Researcher: The target is a carboxymuconolactone decarboxylase family protein from Lactobacillus: MSIKDEAQAAHANLLAKTDPEALERINHFAFDELQNDVDLPDRTKMLSTLAYLLGCQGLDEYKIMLPVALDNSVSPVGAKEVLYQAPDYLGLSRVLPFFKATNDILTARGIKLPLAG

The starting antibody Fv, numbered sequentially along each chain, is: VH: EVQLQESGPSLVKPSQTLSLTCSVTGDSITSGYWSWIRKFPGNKLEYMGYIYDDGDTAYHPSLKSRISITRDTSKNQYYLQLNSVTTEDTATYYCARTPPEYWGQGTSVTVSS VL: DIVLTQSPATLSVTPGDSVSLSCRASQSILIMLHWYQQKSHESPRLLIKYRSWLLSGIPSRFSGSGSGTDFTLSINSVETEDFGMYFCQQSLEMPFTFGGGTKLEIK

Predicted structure:
Amino acid sequence: MSIKDEAQAAHANLLAKTDPEALERINHFAFDELQNDVDLPDRTKMLSTLAYLLGCQGLDEYKIMLPVALDNSVSPVGAKEVLYQAPDYLGLSRVLPFFKATNDILTARGIKLPLAG
Amino acid sequence: EVQLQESGPSLVKPSQTLSLTCSVTGDSITSGYWSWIRKFPGNKLEYMGYIYDDGDTAYHPSLKSRISITRDTSKNQYYLQLNSVTTEDTATYYCARTPPEYWGQGTSVTVSS
Amino acid sequence: DIVLTQSPATLSVTPGDSVSLSCRASQSILIMLHWYQQKSHESPRLLIKYRSWLLSGIPSRFSGSGSGTDFTLSINSVETEDFGMYFCQQSLEMPFTFGGGTKLEIK
């Protein structure tokens, strides 16, 4: 069970009824052309996913993928480290909504804030 | 392959503390989310809580005053303590890794005088 | 707490029938819904995670679908080994919760 397959499932639900041709092209590009040649550790894949969702300002998709990342070897501290690295590149105002989303999700899942460590 | 196995007493008297051990092989408990789940008579499942990476825990709010999940990383084991048990705590107890792809076999615990 | 309501409580079918089991959440749980099978005297077995992701080793006759608060487990052409209890579970928000279950039994 790979991160690629989880992403395909999420995209299928979003577009299957409204944009089936676009879904087919997205799946082909994301999964056939950008293939993973070697399994990366799940943590590395998930951290990379969170980082580029932050970079492209994909807040709705970030809210979906953060709980998945937490289930797949990303610690709460690790998830926040993605955000701590971002203000120098993105500007603080672009990062703050992701801090709020992250805190909301961690708190909903029972994680105590502030994080130890 | 990750394997989990519960151990502990099958009978506990009311007001005592239920103590269970989950022994884990095939992965380190120092990463991931390691859970206790119980199944009551009548097929009701309850997610009791978990311990994660840095040893922090998250608990079902209704159990928070009586539950403790701890671990010993040198033994690759984690533990459930449930204080002040009543007959309503009679259940089959499972340890599991979240998302629970891996479950222990379960251990039946009866709380009775 | 997020309540998961499973229906029907019992579903009686003949092997070869195709069936759908329902799980409805009291609020949106995104994709954080998982389906388990539990047979008598066994531990629960995860069939599907994140709404639609079929685990390795689970027959392809099982599938999951849904949106928002309404989720469905489908079994295309039930086989005799499929009879047992089925539970949904959400993992978005503590306390994580399970549905009450659907018993799939032979008619």

How does it sit?

Modeller: All structures and effects here are computed predictions, and real binding may differ. VL Ile31, Met32 and Tyr50 cover the target's Ile64–Asn72 stretch. VH Tyr50 and VL Ser91, Glu93, Met94 and Phe96 surround target Ala108–Ile111, while VH Tyr52 rests on target Pro76 and Ile111. This is our first template.

Researcher: VH Tyr50 hydrogen-bonds to the target's Arg109 backbone and touches Ile111; VL Phe96 lies against that arginine. Is VH Tyr50→Gln with VL Phe96→Leu expected to increase affinity?

Modeller: No, a large decrease is expected, with no reliable pose. Removing both rings probably leaves target Arg109 poorly supported.

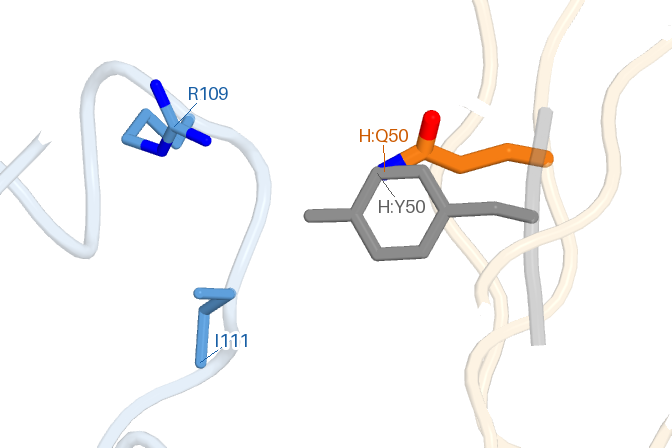
VH Tyr50→Gln by target Arg109 and Ile111, with the old side chain gray, the new orange and the target blue. The close-ups each come from a single predicted structure, whose polar contacts are dashed; the text counts only contacts that most of the models share.

Researcher: Could VH Tyr52→Lys with VL Phe96→His boost binding? The originals touch target Pro76 and Ile111, and Arg109, respectively.

Modeller: No, predicted binding stays about level. The lysine keeps only target Ile111, and the histidine has no lasting contact. A new hydrogen bond from the VH Thr57 backbone to target Lys112 may compensate.

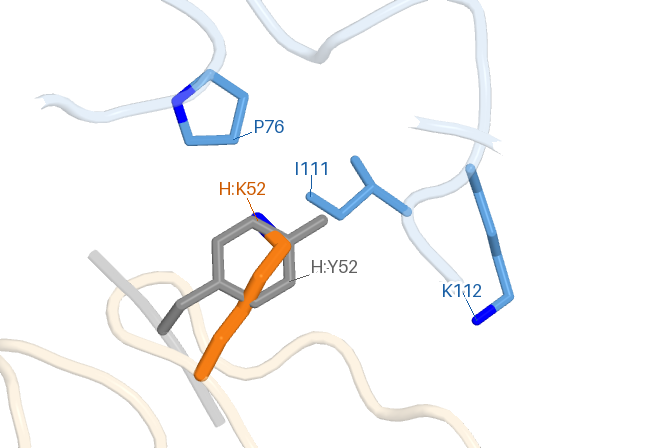
VH Tyr52→Lys by target Pro76, Ile111 and Lys112.

Researcher: Does VH Tyr50→Glu with VH Tyr52→Gly improve recognition? Both tyrosines lean on target Ile111.

Modeller: No, predicted recognition worsens sharply, and no dependable pose emerges. Trading two rings for a charge and a gap likely uncovers that nonpolar patch.

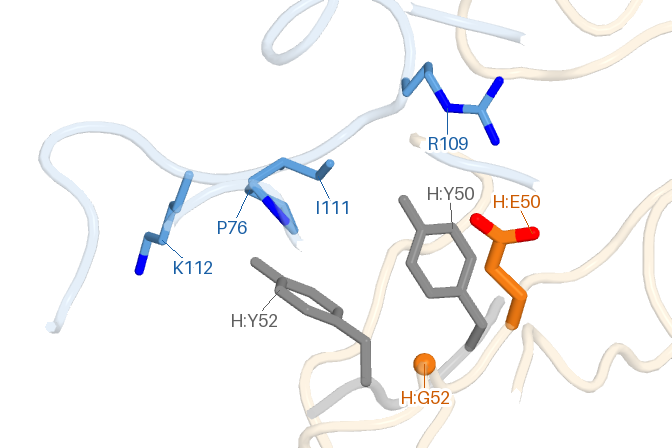
VH Tyr50→Glu and Tyr52→Gly by target Pro76, Arg109, Ile111 and Lys112.

Researcher: VL Leu30 grazes target Lys63 and Ile64, and the VL Ser91 backbone bonds to target Arg109. Would a Leu30→Phe, Ser91→Leu mutant be preferred?

Modeller: No, the template is predicted to bind far better. The mutant's placement is uncertain; either bulkier nonpolar side chain might crowd the interface.

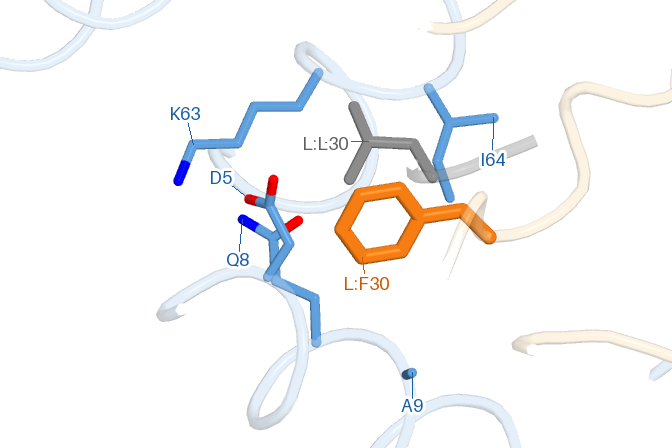
VL Leu30→Phe by target Asp5, Gln8, Ala9, Lys63 and Ile64.

Researcher: VH Asp54 and Asp56 only brush target Ala116. Would Asp54→Tyr with Asp56→Asn count as affinity-maturing?

Modeller: Yes, predicted affinity matures, and this becomes the template. The tyrosine lies against target Ala116 and Gly117, while the asparagine stays marginal. Added packing or reduced negative charge may help.

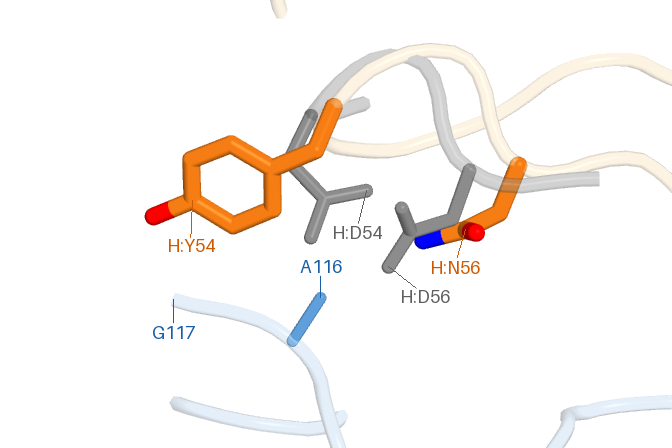
VH Asp54→Tyr and Asp56→Asn by target Ala116 and Gly117.

Researcher: VH Tyr33 now skims target Leu70 and its surroundings, and VL Trp53 touches target Gln35. Should VH Tyr33→Met with VL Trp53→Ile increase affinity?

Modeller: Yes, an increase is expected, and both carry forward. The methionine makes only light contact, while the isoleucine meets target Met1, Asp5, Glu6 and Ala9. Smaller side chains may settle more easily, though neither replacement is isolated.

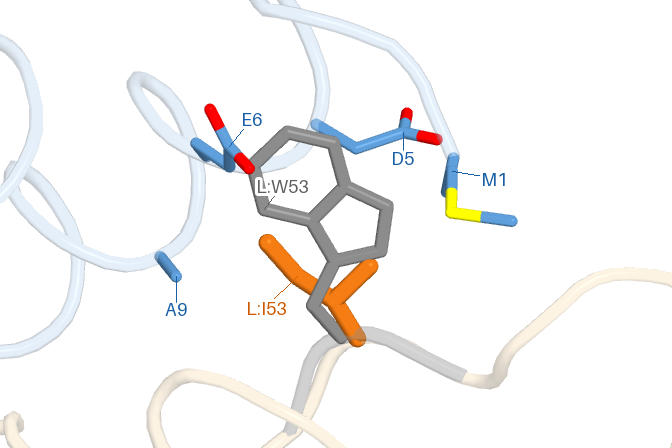
VL Trp53→Ile by target Met1, Asp5, Glu6 and Ala9, with the old binder overlaid on the new pose.

Researcher: VH Tyr54 rests on target Ala116 and Gly117; VH Thr57 grazes target Gly110 and Lys112. Could Tyr54→Asp with Thr57→Asp boost binding?

Modeller: Yes, a boost is predicted, giving a new template. The pose shifts, and the restored VH Asp54 hydrogen-bonds to target Ser75 and the Val77 backbone. VH Asp57 touches little. VH Tyr52 trades its bond to the target's Lys112 backbone for one to Leu70's, and gains packing on Leu70 and Ser75. These contacts plausibly explain the gain; aspartate suits a helix's start, where backbone NH groups are exposed.

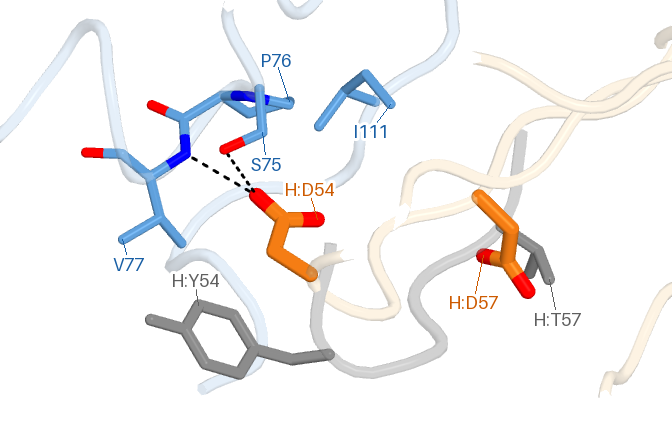
VH Tyr54→Asp and Thr57→Asp by target Ser75, Pro76, Val77 and Ile111, with the old binder overlaid on the new pose.

Researcher: VH Met33 sits loosely by target Leu70, Asp71 and Arg109, and VH Tyr52 spans target Leu70, Ser75, Pro76 and Ile111. Does Met33→Glu with Tyr52→Leu improve recognition?

Modeller: No, predicted recognition is much worse. The glutamate approaches target Asp71, likely repelling it, and the leucine reaches only Pro76. The pose moves, breaking VH Asp54's hydrogen bonds.

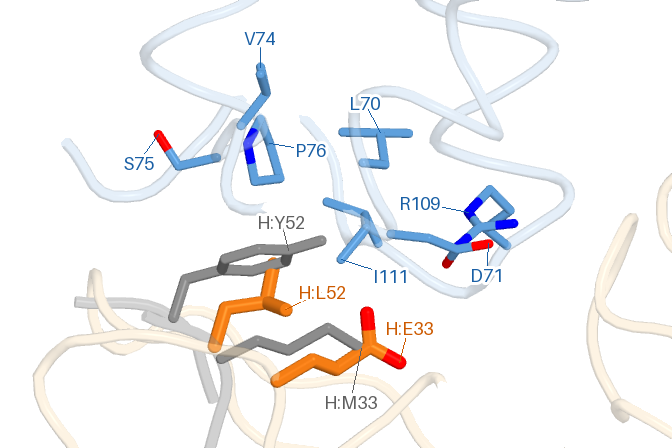
VH Met33→Glu and Tyr52→Leu by target Leu70, Asp71, Pro76 and their neighbours.

Researcher: Would VH Tyr52→Ile with VL Ile53→Tyr be preferred? The template's VH Tyr52 has those same contacts, and VL Ile53 now touches target Phe31.

Modeller: No, the template is predicted to bind better. The new tyrosine bonds to target Asp5, but the isoleucine keeps only Pro76, and VH Asp54's bonds vanish as the pose shifts. This template seems to need the reach of VH Tyr52, although the starting design tolerated lysine.

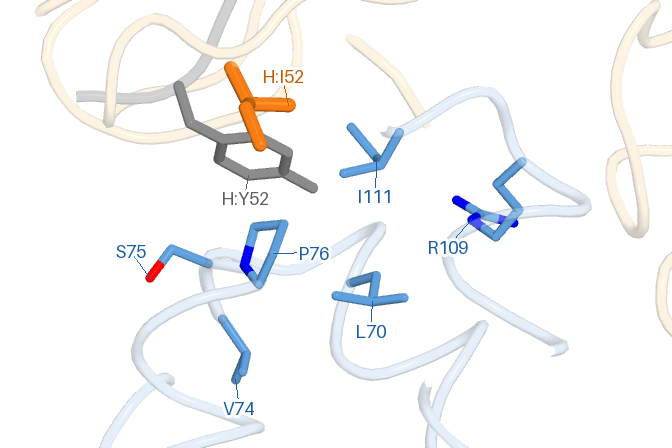
VH Tyr52→Ile by target Leu70, Ser75, Pro76 and Ile111.

Researcher: Would VH Tyr52→Glu with VH Asp57→Gln mature affinity? The tyrosine bridges target Leu70 and Ile111; the aspartate skims Gly110 and Ile111.

Modeller: No, predicted affinity erodes severely, without a credible pose. Glutamate probably suits this largely nonpolar patch poorly.

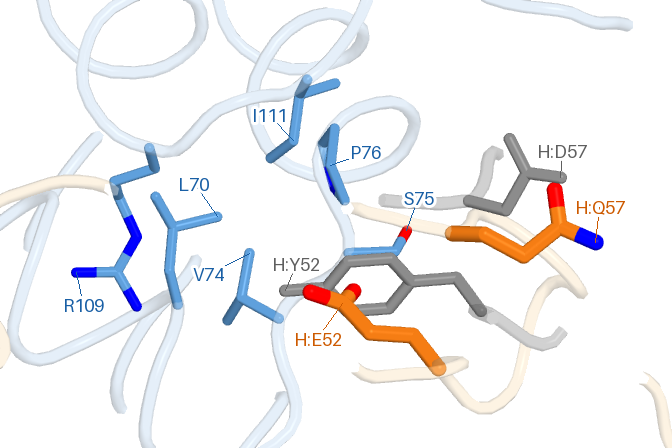
VH Tyr52→Glu and Asp57→Gln by target Leu70, Pro76 and Ile111.

Researcher: VH Asp53 brushes target Ser75, and VH Thr98 brushes target Asp71. Is Asp53→Val with Thr98→Val expected to raise affinity?

Modeller: No real change is expected, so the template stays. Neither valine holds a contact, and VH Tyr52 and Asp54 lose some of theirs. Both replaced positions seem peripheral.

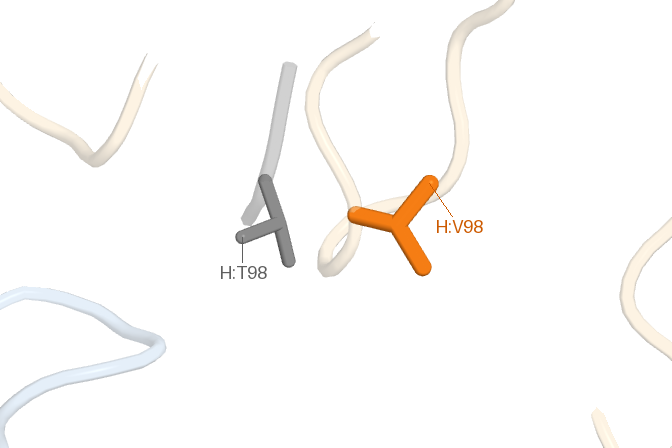
VH Thr98→Val, with the old binder overlaid on the new pose and no target residue near enough to draw.

Researcher: VH Ala58 sits against target Gly110, and VL Ile53 against target Phe31. Could Ala58→Phe with Ile53→Val boost binding?

Modeller: No, predicted binding drops steeply. The phenylalanine still touches target Gly110 and the valine meets Asp5, but the pose shifts and VH Asn56 loses its packing on target Leu115 and Ala116. The ring may be too large here.

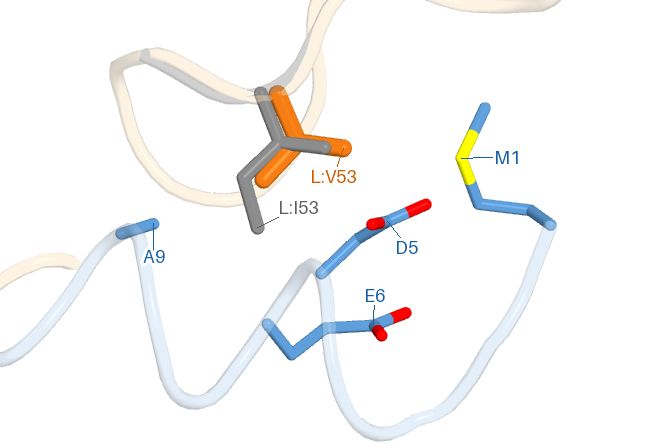
VL Ile53→Val by target Met1, Asp5, Glu6 and Ala9, with the old binder overlaid on the new pose.

Researcher: VH Asn56 contacts target Ile111, Leu115 and Ala116; VH Pro99 contacts target Asn72 and Ser73. Does Asn56→Tyr with Pro99→Gly improve recognition?

Modeller: No, predicted recognition is essentially unaffected, and neither is kept. The tyrosine retains a bond to the target's Ala116 backbone and adds Pro76 and Val77. The glycine touches little, and VH Tyr52 and Asp54 lose contacts, so gains and losses may cancel.

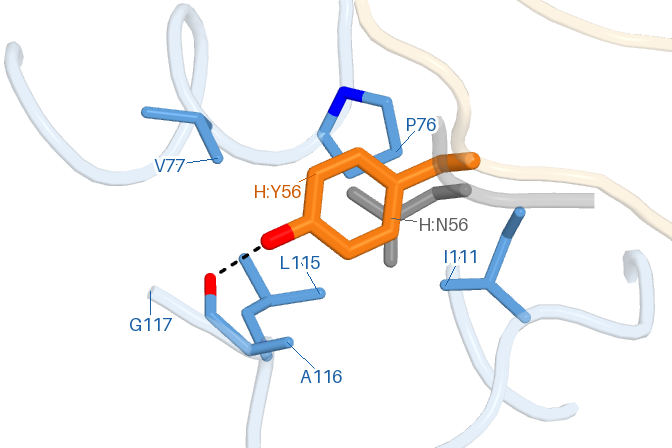
VH Asn56→Tyr by target Pro76, Val77, Leu115 and Ala116.

Researcher: VL Ser52 has no lasting contact; VL Ser91 now bonds to target Asp71 and, through its backbone, Arg109. Would Ser52→Thr with Ser91→Asn be preferred?

Modeller: Yes, it is predicted to bind better and becomes the template. The asparagine makes the same bonds and the threonine stays clear, so contacts don't explain the gain.

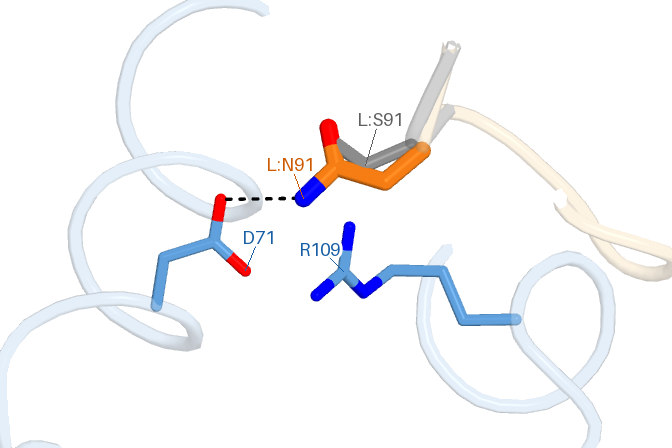
VL Ser91→Asn by target Asp71 and Arg109.

Researcher: VH Thr98 grazes target Asp71, and VL Glu93 rests on target Ala108. Would Thr98→Gly with Glu93→Gln mature affinity?

Modeller: No, predicted affinity stays about flat, so neither carries forward. Both contacts persist, while VH Pro99 moves onto target Asp71. The glutamate's charge appears dispensable.

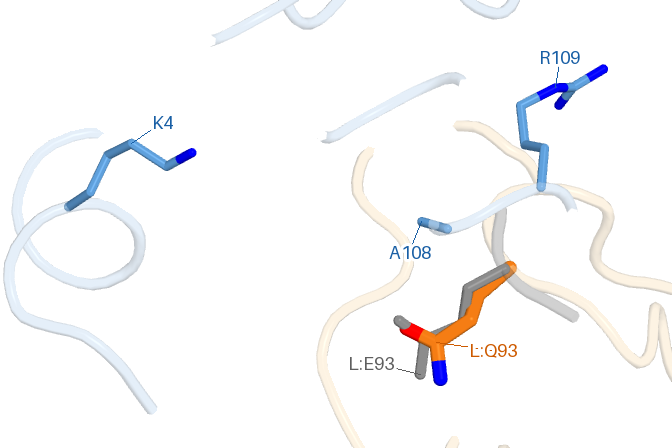
VL Glu93→Gln by target Lys4, Ala108 and Arg109.

Researcher: VH Pro99 touches target Asn72 and Ser73, and VL Ser28 skims target Asp5. Should Pro99→Asn with Ser28→Ala increase affinity?

Modeller: No, little change is expected, and the template stands. The asparagine bonds to target Asp42 and Asn72, and the alanine meets Gln8. The new bonds may merely replace bonds to water.

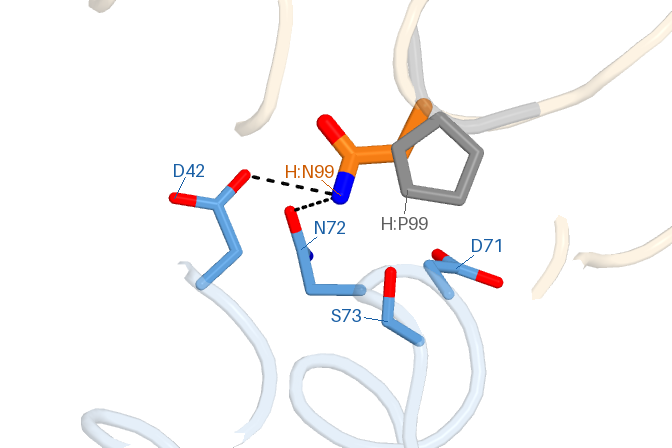
VH Pro99→Asn by target Asp42, Asp71, Asn72 and Ser73.

Researcher: VH Ala58 abuts target Gly110, while VL Gln27 holds no contact. Could Ala58→His with Gln27→Tyr boost binding?

Modeller: No, predicted binding falls sharply. The new tyrosine stays clear. The histidine bonds to the target's Gly110 backbone and touches Ile111, but the pose shifts, and VH Tyr50 and Tyr52 both lose that isoleucine. Bulk at VH 58 again seems disruptive.

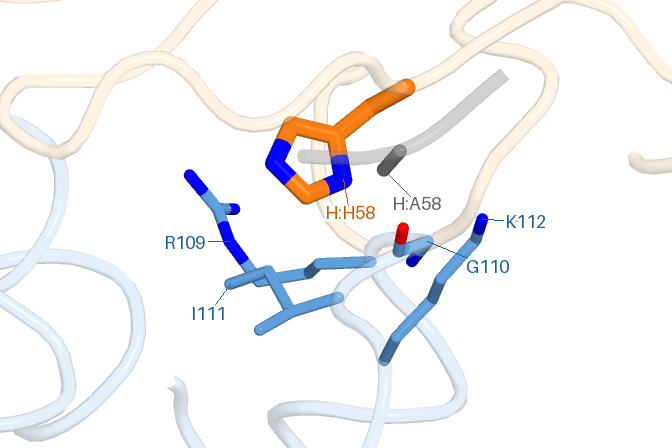
VH Ala58→His by target Arg109, Gly110, Ile111 and Lys112.

Researcher: Which design is best overall?

Modeller: The current template, predicted to bind far better than the start, with a confidently modelled interface. It carries VH Tyr33→Met, Asp56→Asn and Thr57→Asp, plus VL Ser52→Thr, Trp53→Ile and Ser91→Asn: VH: EVQLQESGPSLVKPSQTLSLTCSVTGDSITSGMWSWIRKFPGNKLEYMGYIYDDGNDAYHPSLKSRISITRDTSKNQYYLQLNSVTTEDTATYYCARTPPEYWGQGTSVTVSS VL: DIVLTQSPATLSVTPGDSVSLSCRASQSILIMLHWYQQKSHESPRLLIKYRTILLSGIPSRFSGSGSGTDFTLSINSVETEDFGMYFCQQNLEMPFTFGGGTKLEIK

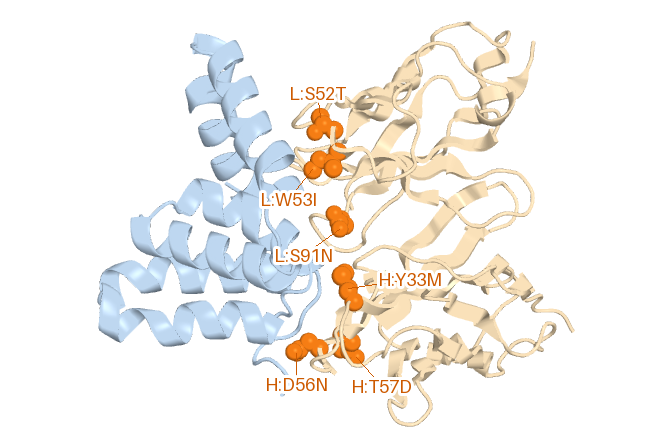
The final complex, target pale blue and binder pale orange, with side chains differing from the start as orange spheres.

Researcher: What does this target want from a binder?

Modeller: The predictions favor tyrosines at VH 50 and 52, covering target Ile111 and bonding to the Arg109 and Leu70 backbones. Around them, they favor VH Asp54 at target Ser75 and Val77, VH Asn56 or tyrosine at Ala116, and VH Asp57 salt-bridging Lys112. VH 58 should stay small against target Gly110.

In VL, they favor a compact polar residue at 91 and Tyr50 beside target Asp71, nonpolar Ile31 and Met32 along the target's Ile64–Pro67 helix, and Met94 at target Ala108–Gly110.

They disfavor losing VH Tyr50, acidic or branched aliphatic residues at VH 52, negative charge at VH 33, and leucine at VL 91. Every mutant pairs two replacements, so each single-position preference remains an inference.